An exposed tryptophan on a helix near the target's C-terminus is the landmark of this site, which also takes in a nearby methionine and the edge of a β-sheet. The target is an esterase from Castellaniella, and the binder is a 92-residue minibinder.

Target sequence: MVTMRPEPLLILPAVPPAAQLFVLLHGESADPAQLLNVVAAIRQAFSSAVIIQPYAPFGDQEERRWIAQAAPDAESYVQLVADAAASLAGEIRAWQRQYGLRGEQTAIVGFSEGAAVALEACSIPGLAGRALLFSTRFATLPESAPPATTLHLLHGAQDPVAPADQARQVHARFADLNADVTLDIASGVGHHLHAALIQQAIVRLQTCVPLRSWEAAMGAPDARVDEYSAVDPDSKNPPGSRTLH

Starting binder: MSIIISKEGLLKLLKDFDFRYIIQEFDPDGNYLKLELYDKDKKYRGVIIVELEKVDGELKYIARAIVYDKDGKEYEAKFELPKEKVEELKKL

Modelled complex:
Amino acid sequence: MVTMRPEPLLILPAVPPAAQLFVLLHGESADPAQLLNVVAAIRQAFSSAVIIQPYAPFGDQEERRWIAQAAPDAESYVQLVADAAASLAGEIRAWQRQYGLRGEQTAIVGFSEGAAVALEACSIPGLAGRALLFSTRFATLPESAPPATTLHLLHGAQDPVAPADQARQVHARFADLNADVTLDIASGVGHHLHAALIQQAIVRLQTCVPLRSWEAAMGAPDARVDEYSAVDPDSKNPPGSRTLH
Amino acid sequence: MSIIISKEGLLKLLKDFDFRYIIQEFDPDGNYLKLELYDKDKKYRGVIIVELEKVDGELKYIARAIVYDKDGKEYEAKFELPKEKVEELKKL
């Protein structure tokens, strides 16, 4: 089945030239409007960001999905997510060329099914330096660490659709693979983009140095890591290791 | 069983571990933060729980930690944290 797909929503940087590319993938049975508060938070934190919100290719109107089959079994879901990720990767590369931005300047953001597609896309070397993976409906346990991508898993503790225990298992698996991964779980939150999860995701993006400092949290005067990396990153300098600076 | 230590003792102990993997659980209203600690070898090393509590009529953030050294010896600490330090913990 072939369905007409609206053009991606595009938000140009408030302060040109473009320094980061954010690609935002809405969840199943939804459209880009689902991510309105994520867009607002990114714009506030990254004044030179290009934000692109593609519509998922299947379904219609405000009830779209990334995978061709509406209710796949587990094995089919794995393959359908991989197919969606491969297609998305091609689009991301085209947008990177269009705006003169590299993988280390790119973050892929997703919710639920869109997060599963985002995560799978990060297996492609050098595609993105960061992933914000909200309430991921995981397709599979990972078999390798994504090269040069920092993964931020953000999840509701009471999520009845994508149980938080799955996020814990995936985090443990990525840790076993020596991936650069974080997991933040919001108590009392179900399957939705709660403002507290969005704010924590921004904290993760703004932490430019991988060092976690017990001195800053409990001892000596704070480090200025997030302030330097988040406020005025060199537009073309950050390698895609741990930050978008 | 638990060895009771100060905040400074806890900080010294935590600096000896190269924690690479921290699972954070938090309350959306900011009343609760939990850090589950795993070292560079992915071994569980303990937990820090911060709660907003009423102490002598004042609201204060109270941190409680249970941490294990490499030999499995258990250490326990309890101390107050200023709000700005609680926010720094979220960056870990």

All structures and outcomes here are computed predictions, so real binding may differ.

Residues numbered up to 92 below are the binder's, and higher numbers are the target's. At the start, the binder's Leu11, Leu14, Phe19, Ile22, Leu37 and Ile48 gather around that tryptophan, Trp214, while Lys7, Leu10, Leu11 and Phe79 meet Met218. The binder's first strand pairs, through Gln24 and Phe26, with the target backbone at Leu183, Ile185 and Ser187. Each mutant is made from the template, meaning the best design so far, and is compared with it.

The first mutant, Ile23Leu with Phe26Ser, is predicted to impair binding severely. Serine keeps the strand's backbone hydrogen bonds but gives up the packing that Phe26 had against the target's Asp184 to Ala186, Ala196, Leu197 and Gln200. Leu23 still meets Leu183 and trades His171 for Arg168. Loss of the buried ring is the likelier cause, though neither edit is tested alone.

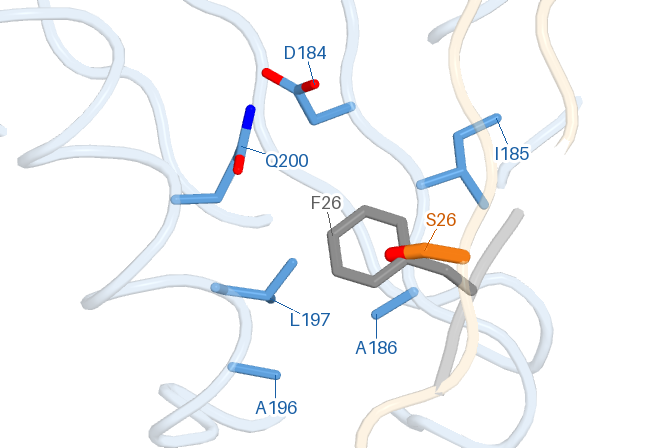
Phe26Ser beside target Ile185, Ala196, Leu197 and Gln200, with the old side chain gray, the new one orange and target residues blue. These views use one predicted model apiece and draw its polar contacts as dashes; the description keeps to bonds found in a majority of the models.

Leu11Trp with Glu25Pro is expected to reduce affinity sharply. Leu11, on the first helix, lay against Trp214, Glu215 and Met218, and Glu25 formed a salt bridge with Arg168 and a hydrogen bond with Ser187. The mutant cannot be placed reliably on the target. Proline may distort the pairing strand, and tryptophan may be too bulky for the leucine's space.

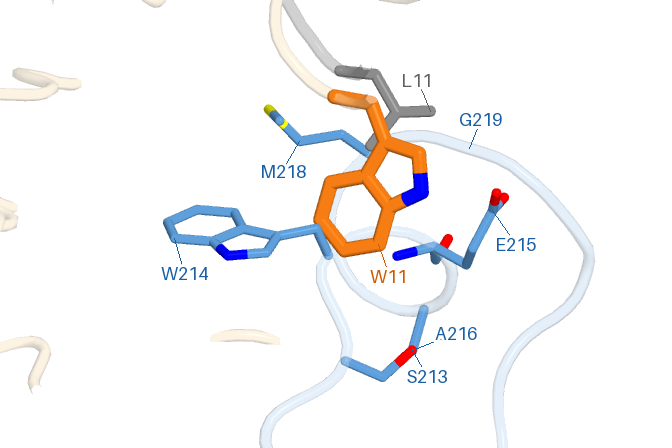
Leu11Trp overlaid on the template's pose, near target Trp214, Glu215 and Met218.

Leu10Lys with Lys85Arg is computed to be unfavorable. Leu10 rested on Met218, and Lys85, on the second helix, touched Ala217 and hydrogen-bonded to the Ala216 backbone. Neither replacement holds a lasting contact, and as the binder moves, Lys7 leaves Met218 and Leu11 leaves Trp214. A charge at position 10 plausibly suits this nonpolar patch poorly.

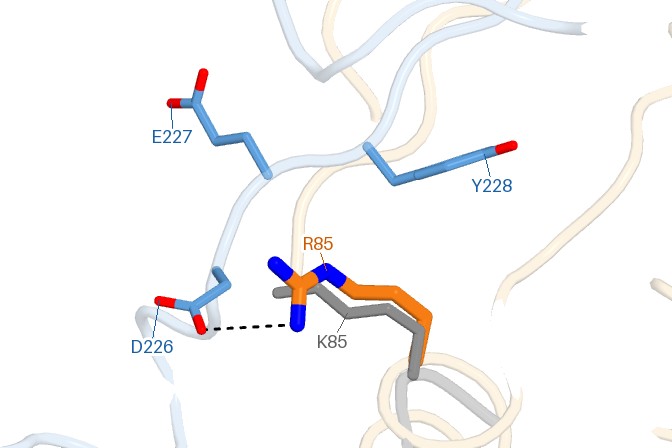
Lys85Arg with target Asp226, Glu227 and Tyr228, the template overlaid on the mutant's pose.

The loop edits Pro28Trp and Lys42Phe are predicted to impair binding greatly. Pro28 sat against the target's His194 and Ala196, and Lys42 against Ala175 and Asp176. No dependable arrangement emerges for the mutant, so its contacts are unknown. Large rings may crowd these spots, and removing proline may loosen the loop after the pairing strand.

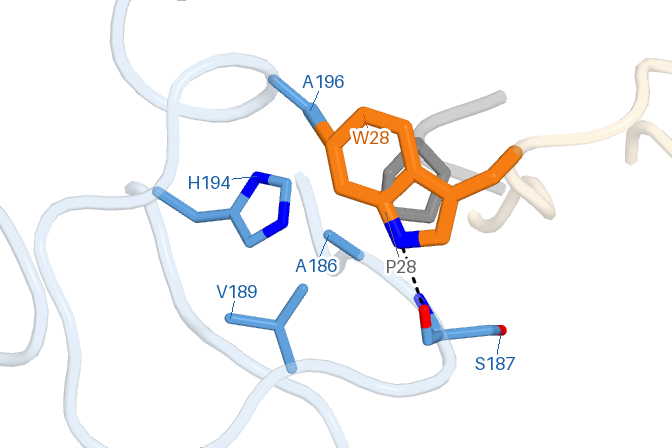
Pro28Trp among target Ser187, Val189, His194 and Ala196.

For Lys15Trp with Ile23Met, the computed effect is strongly unfavorable. Trp15 lies against Glu215 and Pro221 but cannot keep the lysine's salt bridge to Glu215. Met23 retains Leu183 and exchanges His171 for Ile185. The binder's N-terminus picks up contacts with the target's tail, but these apparently do not make up for losses that include Leu11 on Trp214 and the Lys7 hydrogen bond to Met218.

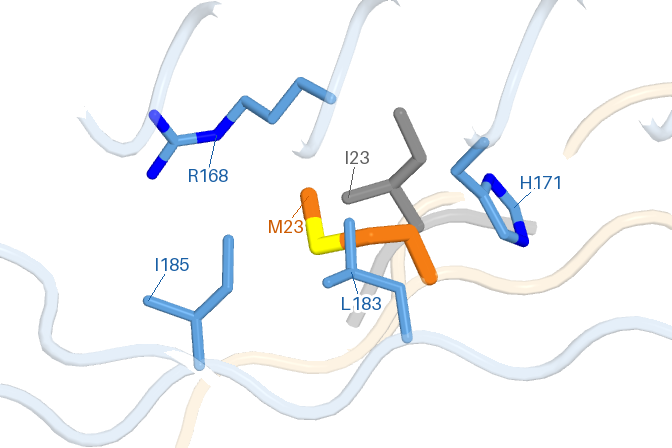
Ile23Met with target Arg168, His171, Leu183 and Ile185.

Glu25Val and Asp27Pro together are expected to reduce affinity by a wide margin. Valine can reproduce neither the Glu25 salt bridge to Arg168 nor its hydrogen bond to Ser187. Asp27 only grazed Ser187, but a proline directly after Phe26 could strain the paired backbone. Both ideas are tentative, because the mutant's position on the target is uncertain.

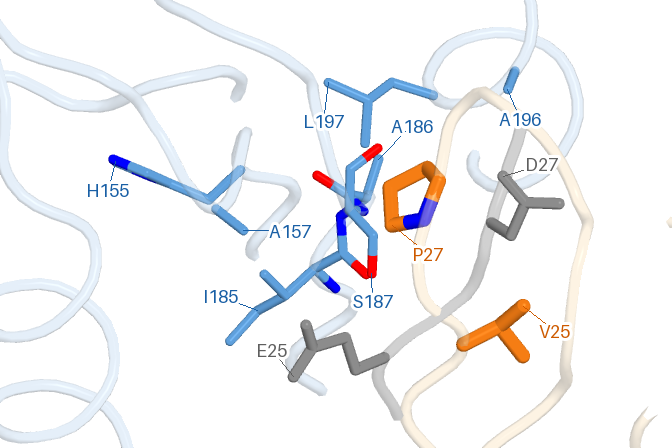
Glu25Val and Asp27Pro overlaid on the template's pose, near target Ile185, Ala186 and Ser187.

Glu36Tyr with Lys90Trp is predicted to impair binding heavily. Glu36, on the second strand, also formed a salt bridge with Arg168, whereas tyrosine finds no stable partner. Trp90 merely brushes Gln200, without the backbone hydrogen bond that Lys90 made there. Tyr32 gains a hydrogen bond to Ser187, but the lost acid may matter more, since Arg168 lies close to the binder's similarly charged Lys34.

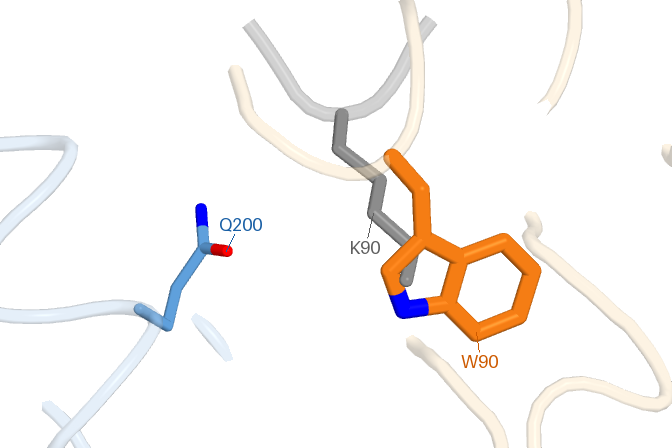
Lys90Trp next to target Gln200.

Asp56Gly with Leu59Lys is expected to leave affinity about the same. These positions, in a loop and the fourth strand, do not engage the target before or after, which probably explains their tolerance. The binder shifts and Leu92 reaches Ala217, but the edits are not kept.

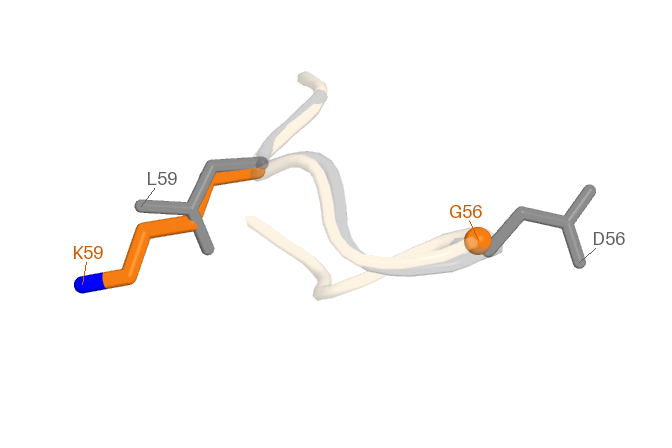
Asp56Gly and Leu59Lys, with no target residue near enough to draw.

Leu11Ser with Glu25Asp is computed to be very unfavorable. The small, polar serine loses the leucine's hold on Trp214, Glu215 and Met218. Asp25 still pairs with Arg168 but, being shorter, no longer reaches Ile185 or Ser187. Leu37 also comes off Trp214. Keeping the charge at position 25 is evidently not enough to offset these combined losses.

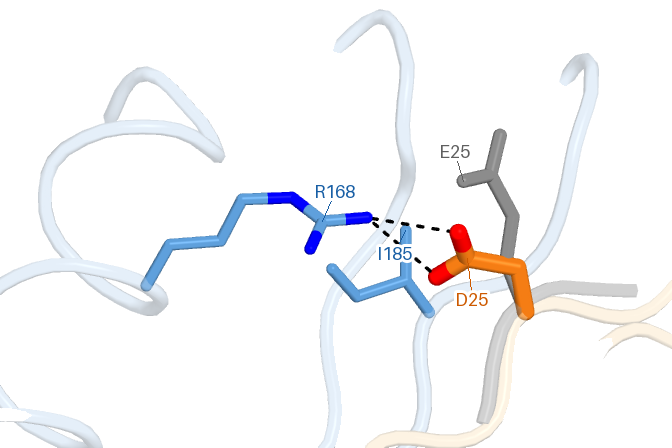
Glu25Asp with target Arg168 and Ile185.

Reduced affinity is expected when Phe79Glu is combined with Lys90Leu. Phe79, on the fifth strand, leaned on Met218, and glutamate does not. Leu90 preserves the hydrogen bond to Gln200, which needs only the backbone. In the altered pose, Leu37 leaves Trp214 and the Lys15 salt bridge breaks. Placing an acid beside a hydrophobic cluster may be to blame.

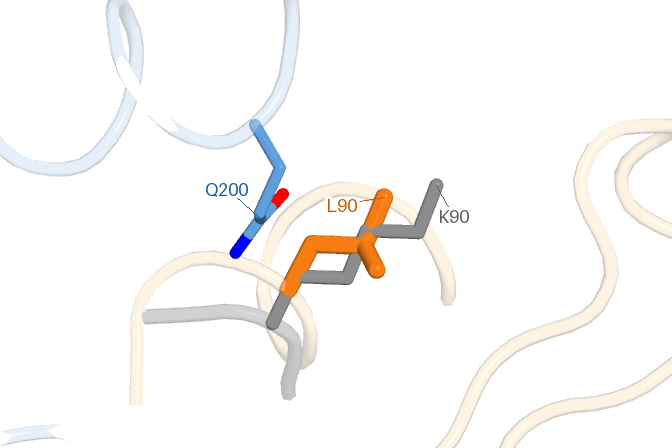
Lys90Leu beside target Gln200.

Leu10Phe with Lys85Arg is predicted to improve binding. The contacts explain little of this: neither new side chain holds the target steadily, and the packing of Lys7 on Met218 and Leu11 on Trp214 is lost, although Tyr21 gains a hydrogen bond to the Ala179 backbone. The earlier Leu10Lys mutant also carried Arg85, so phenylalanine is favored over lysine at position 10, perhaps because it supports the hydrophobic face of the helix. Both edits enter the template.

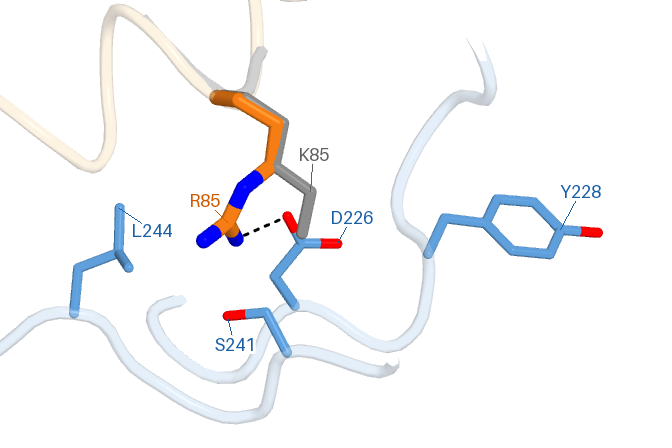
Lys85Arg with target Asp226, Tyr228, Ser241 and Leu244.

On this template, Glu36Arg with Phe79Glu is computed to be unfavorable. Reversing the charge at position 36 removes a salt bridge to Arg168 and may repel that residue. Position 79 has no persistent target contact here with either side chain, so any cost there may arise within the binder's fold. The new Tyr21 hydrogen bond also disappears.

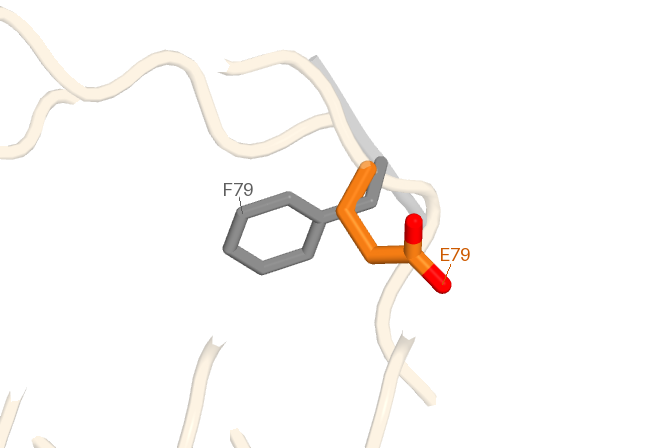
Phe79Glu, with no target residue within drawing range.

Phe79Ile with Lys91Leu is expected to reduce affinity greatly. Locally, little changes to account for so large an effect: Ile79 just skims Met218, and Leu91 rests on Thr207 as the lysine did. The binder does move, bringing Arg20 onto Leu211 and taking Tyr21 away from Ala179 and Val181, so the harm may be indirect.

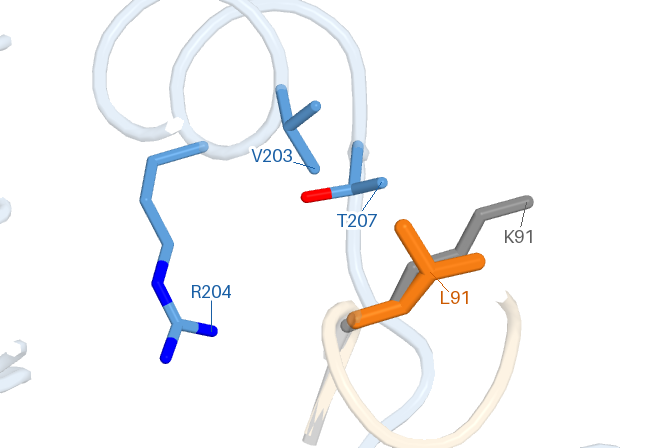
Lys91Leu near target Val203, Arg204 and Thr207.

Lys15Glu with Phe19Ile is expected to enhance affinity. In the current template, neither Lys15 nor Phe19 retains its starting contacts. Glu15 now accepts a hydrogen bond from the Trp214 backbone, and Ile19, in the loop after the first helix, nestles against the same residue. Leu11 and Ile22 return to Trp214, and Lys7 to Met218. The pair seems to seat the binder better around the tryptophan, and both edits are carried forward.

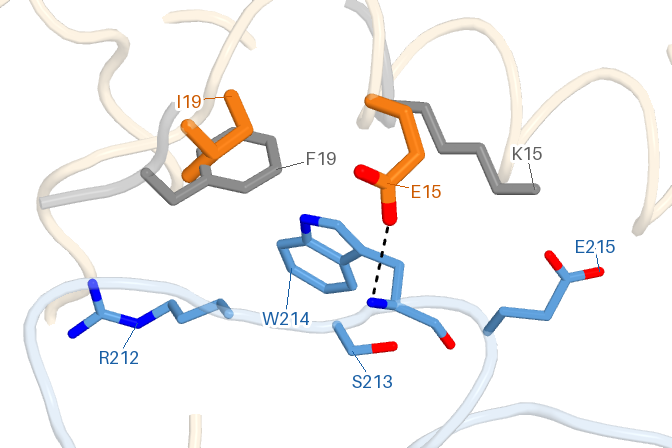
Lys15Glu and Phe19Ile with target Arg212, Ser213, Trp214 and Glu215.

Glu8Asn with Ile19Val is computed to be roughly neutral. Valine still reaches Trp214, suggesting that either β-branched side chain fits there. Asn8 touches Pro221, where Glu8 had no regular partner, and Arg20 forms a salt bridge with Asp180. These extra contacts bring no clear predicted gain, and the template stays as it is.

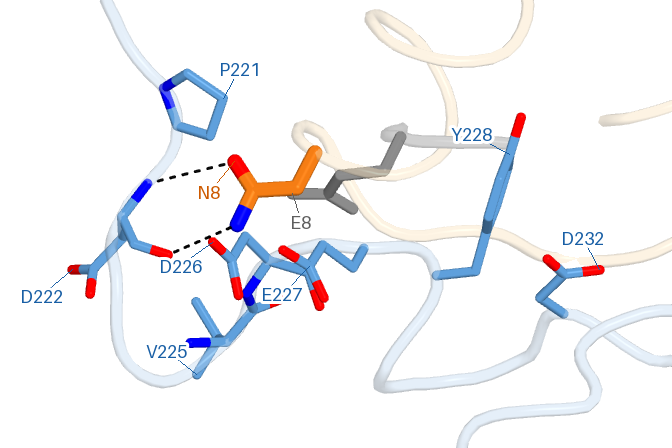
Glu8Asn near target Pro221, Asp222 and Val225 to Tyr228.

Arg85Lys with Lys90Leu is predicted to impair binding severely. In this template Arg85 hydrogen-bonds to the Ala216 backbone and lies along Met218, while lysine only meets Ala217. Leu90 abandons Gln200 for Trp214, and Leu11, Leu14 and Ile19 all lose the tryptophan. That disruption is the probable cause, but Leu90 kept its Gln200 bond in an earlier mutant, so the rearrangement depends on context.

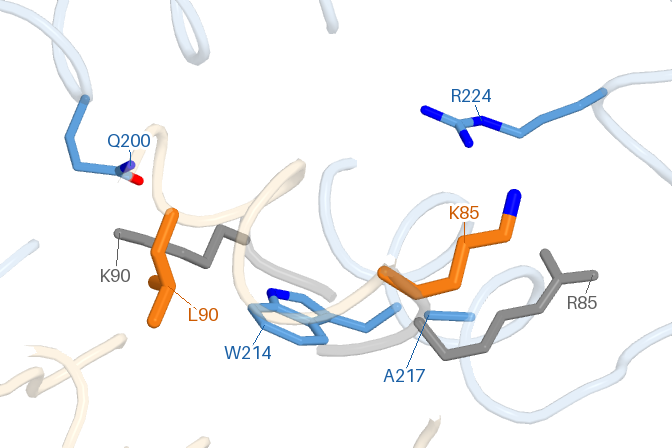
Arg85Lys and Lys90Leu with target Gln200, Trp214, Ala217 and Arg224.

With Leu13Tyr and Ile22Thr, affinity is expected to fall. Position 13 stays out of steady contact with the target. Ile22 spanned Arg212 and Trp214, and the smaller, more polar threonine keeps only the latter. Leu35 and Leu89 move onto the tryptophan as Ile48 leaves it, and Tyr21 loses His171 and Ala179, which suggests poorer seating at the start of the first strand.

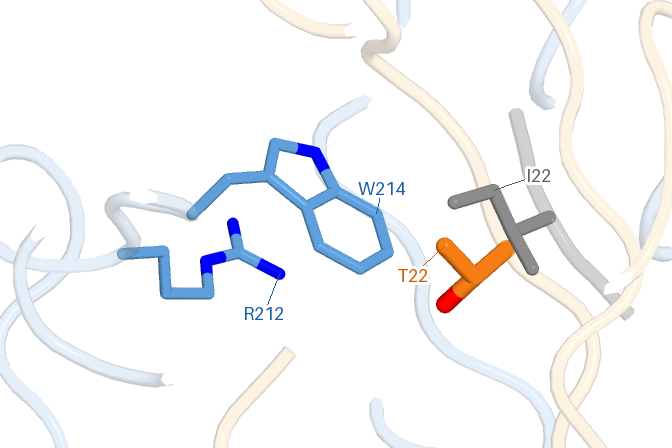
Ile22Thr beside target Arg212 and Trp214.

Leu35Ala with Phe79Tyr is computed to be strongly unfavorable. Phe79 sits against Met218 in this template, but tyrosine hardly reaches it. Position 35 makes no firm target contact in either form, so alanine may act by leaving a cavity in the binder. Lys7 slips off Met218, Leu11 off Trp214 and Tyr21 off His171.

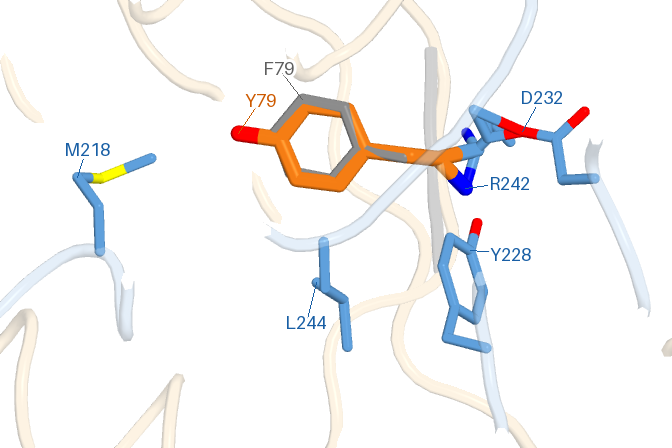
Phe79Tyr with target Met218, Tyr228, Asp232, Arg242 and Leu244.

The best design overall carries Leu10Phe, Lys15Glu, Phe19Ile and Lys85Arg. It is predicted to bind far better than the starting binder, and its interface is modelled with confidence.

Final binder: MSIIISKEGFLKLLEDFDIRYIIQEFDPDGNYLKLELYDKDKKYRGVIIVELEKVDGELKYIARAIVYDKDGKEYEAKFELPKERVEELKKL

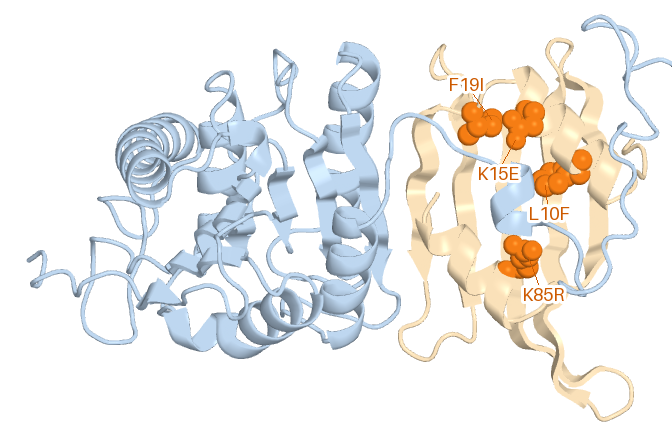
The final complex, with the target pale blue, the binder pale orange and side chains that differ from the start as orange spheres.

The predictions favor a binder that encloses the target's Trp214 and Met218 in nonpolar side chains. Leu11, Leu14, Ile22, Leu37, Ile48 and an isoleucine or valine at position 19 surround the tryptophan, while Phe10, Phe79 and Leu89 cover the methionine in the final complex. Long polar side chains at the rim, Lys7, Glu15 and Arg85, hydrogen-bond to the target's backbone, and the backbone of binder residues 90 to 92 engages Gln200 and Arg204.

They also favor a regular strand paired with the target from Leu183 to Ser187. It carries an aromatic ring at position 26 and an isoleucine at 23, with Tyr21 anchoring one end and a compact Pro28 just beyond the other. Glutamates at 25 and 36 complement Arg168.

Because the edits come in pairs, the warnings are inferences. The predictions argue against new prolines in or beside the pairing strand, bulky rings at 11, 28 or 42, charges at 10 or 79, loss of the acids facing Arg168, and small replacements for the hydrophobic residues at 11, 22, 26 or 35. New contacts with the target's tail appear to be a poor trade for those around the tryptophan and along the strand.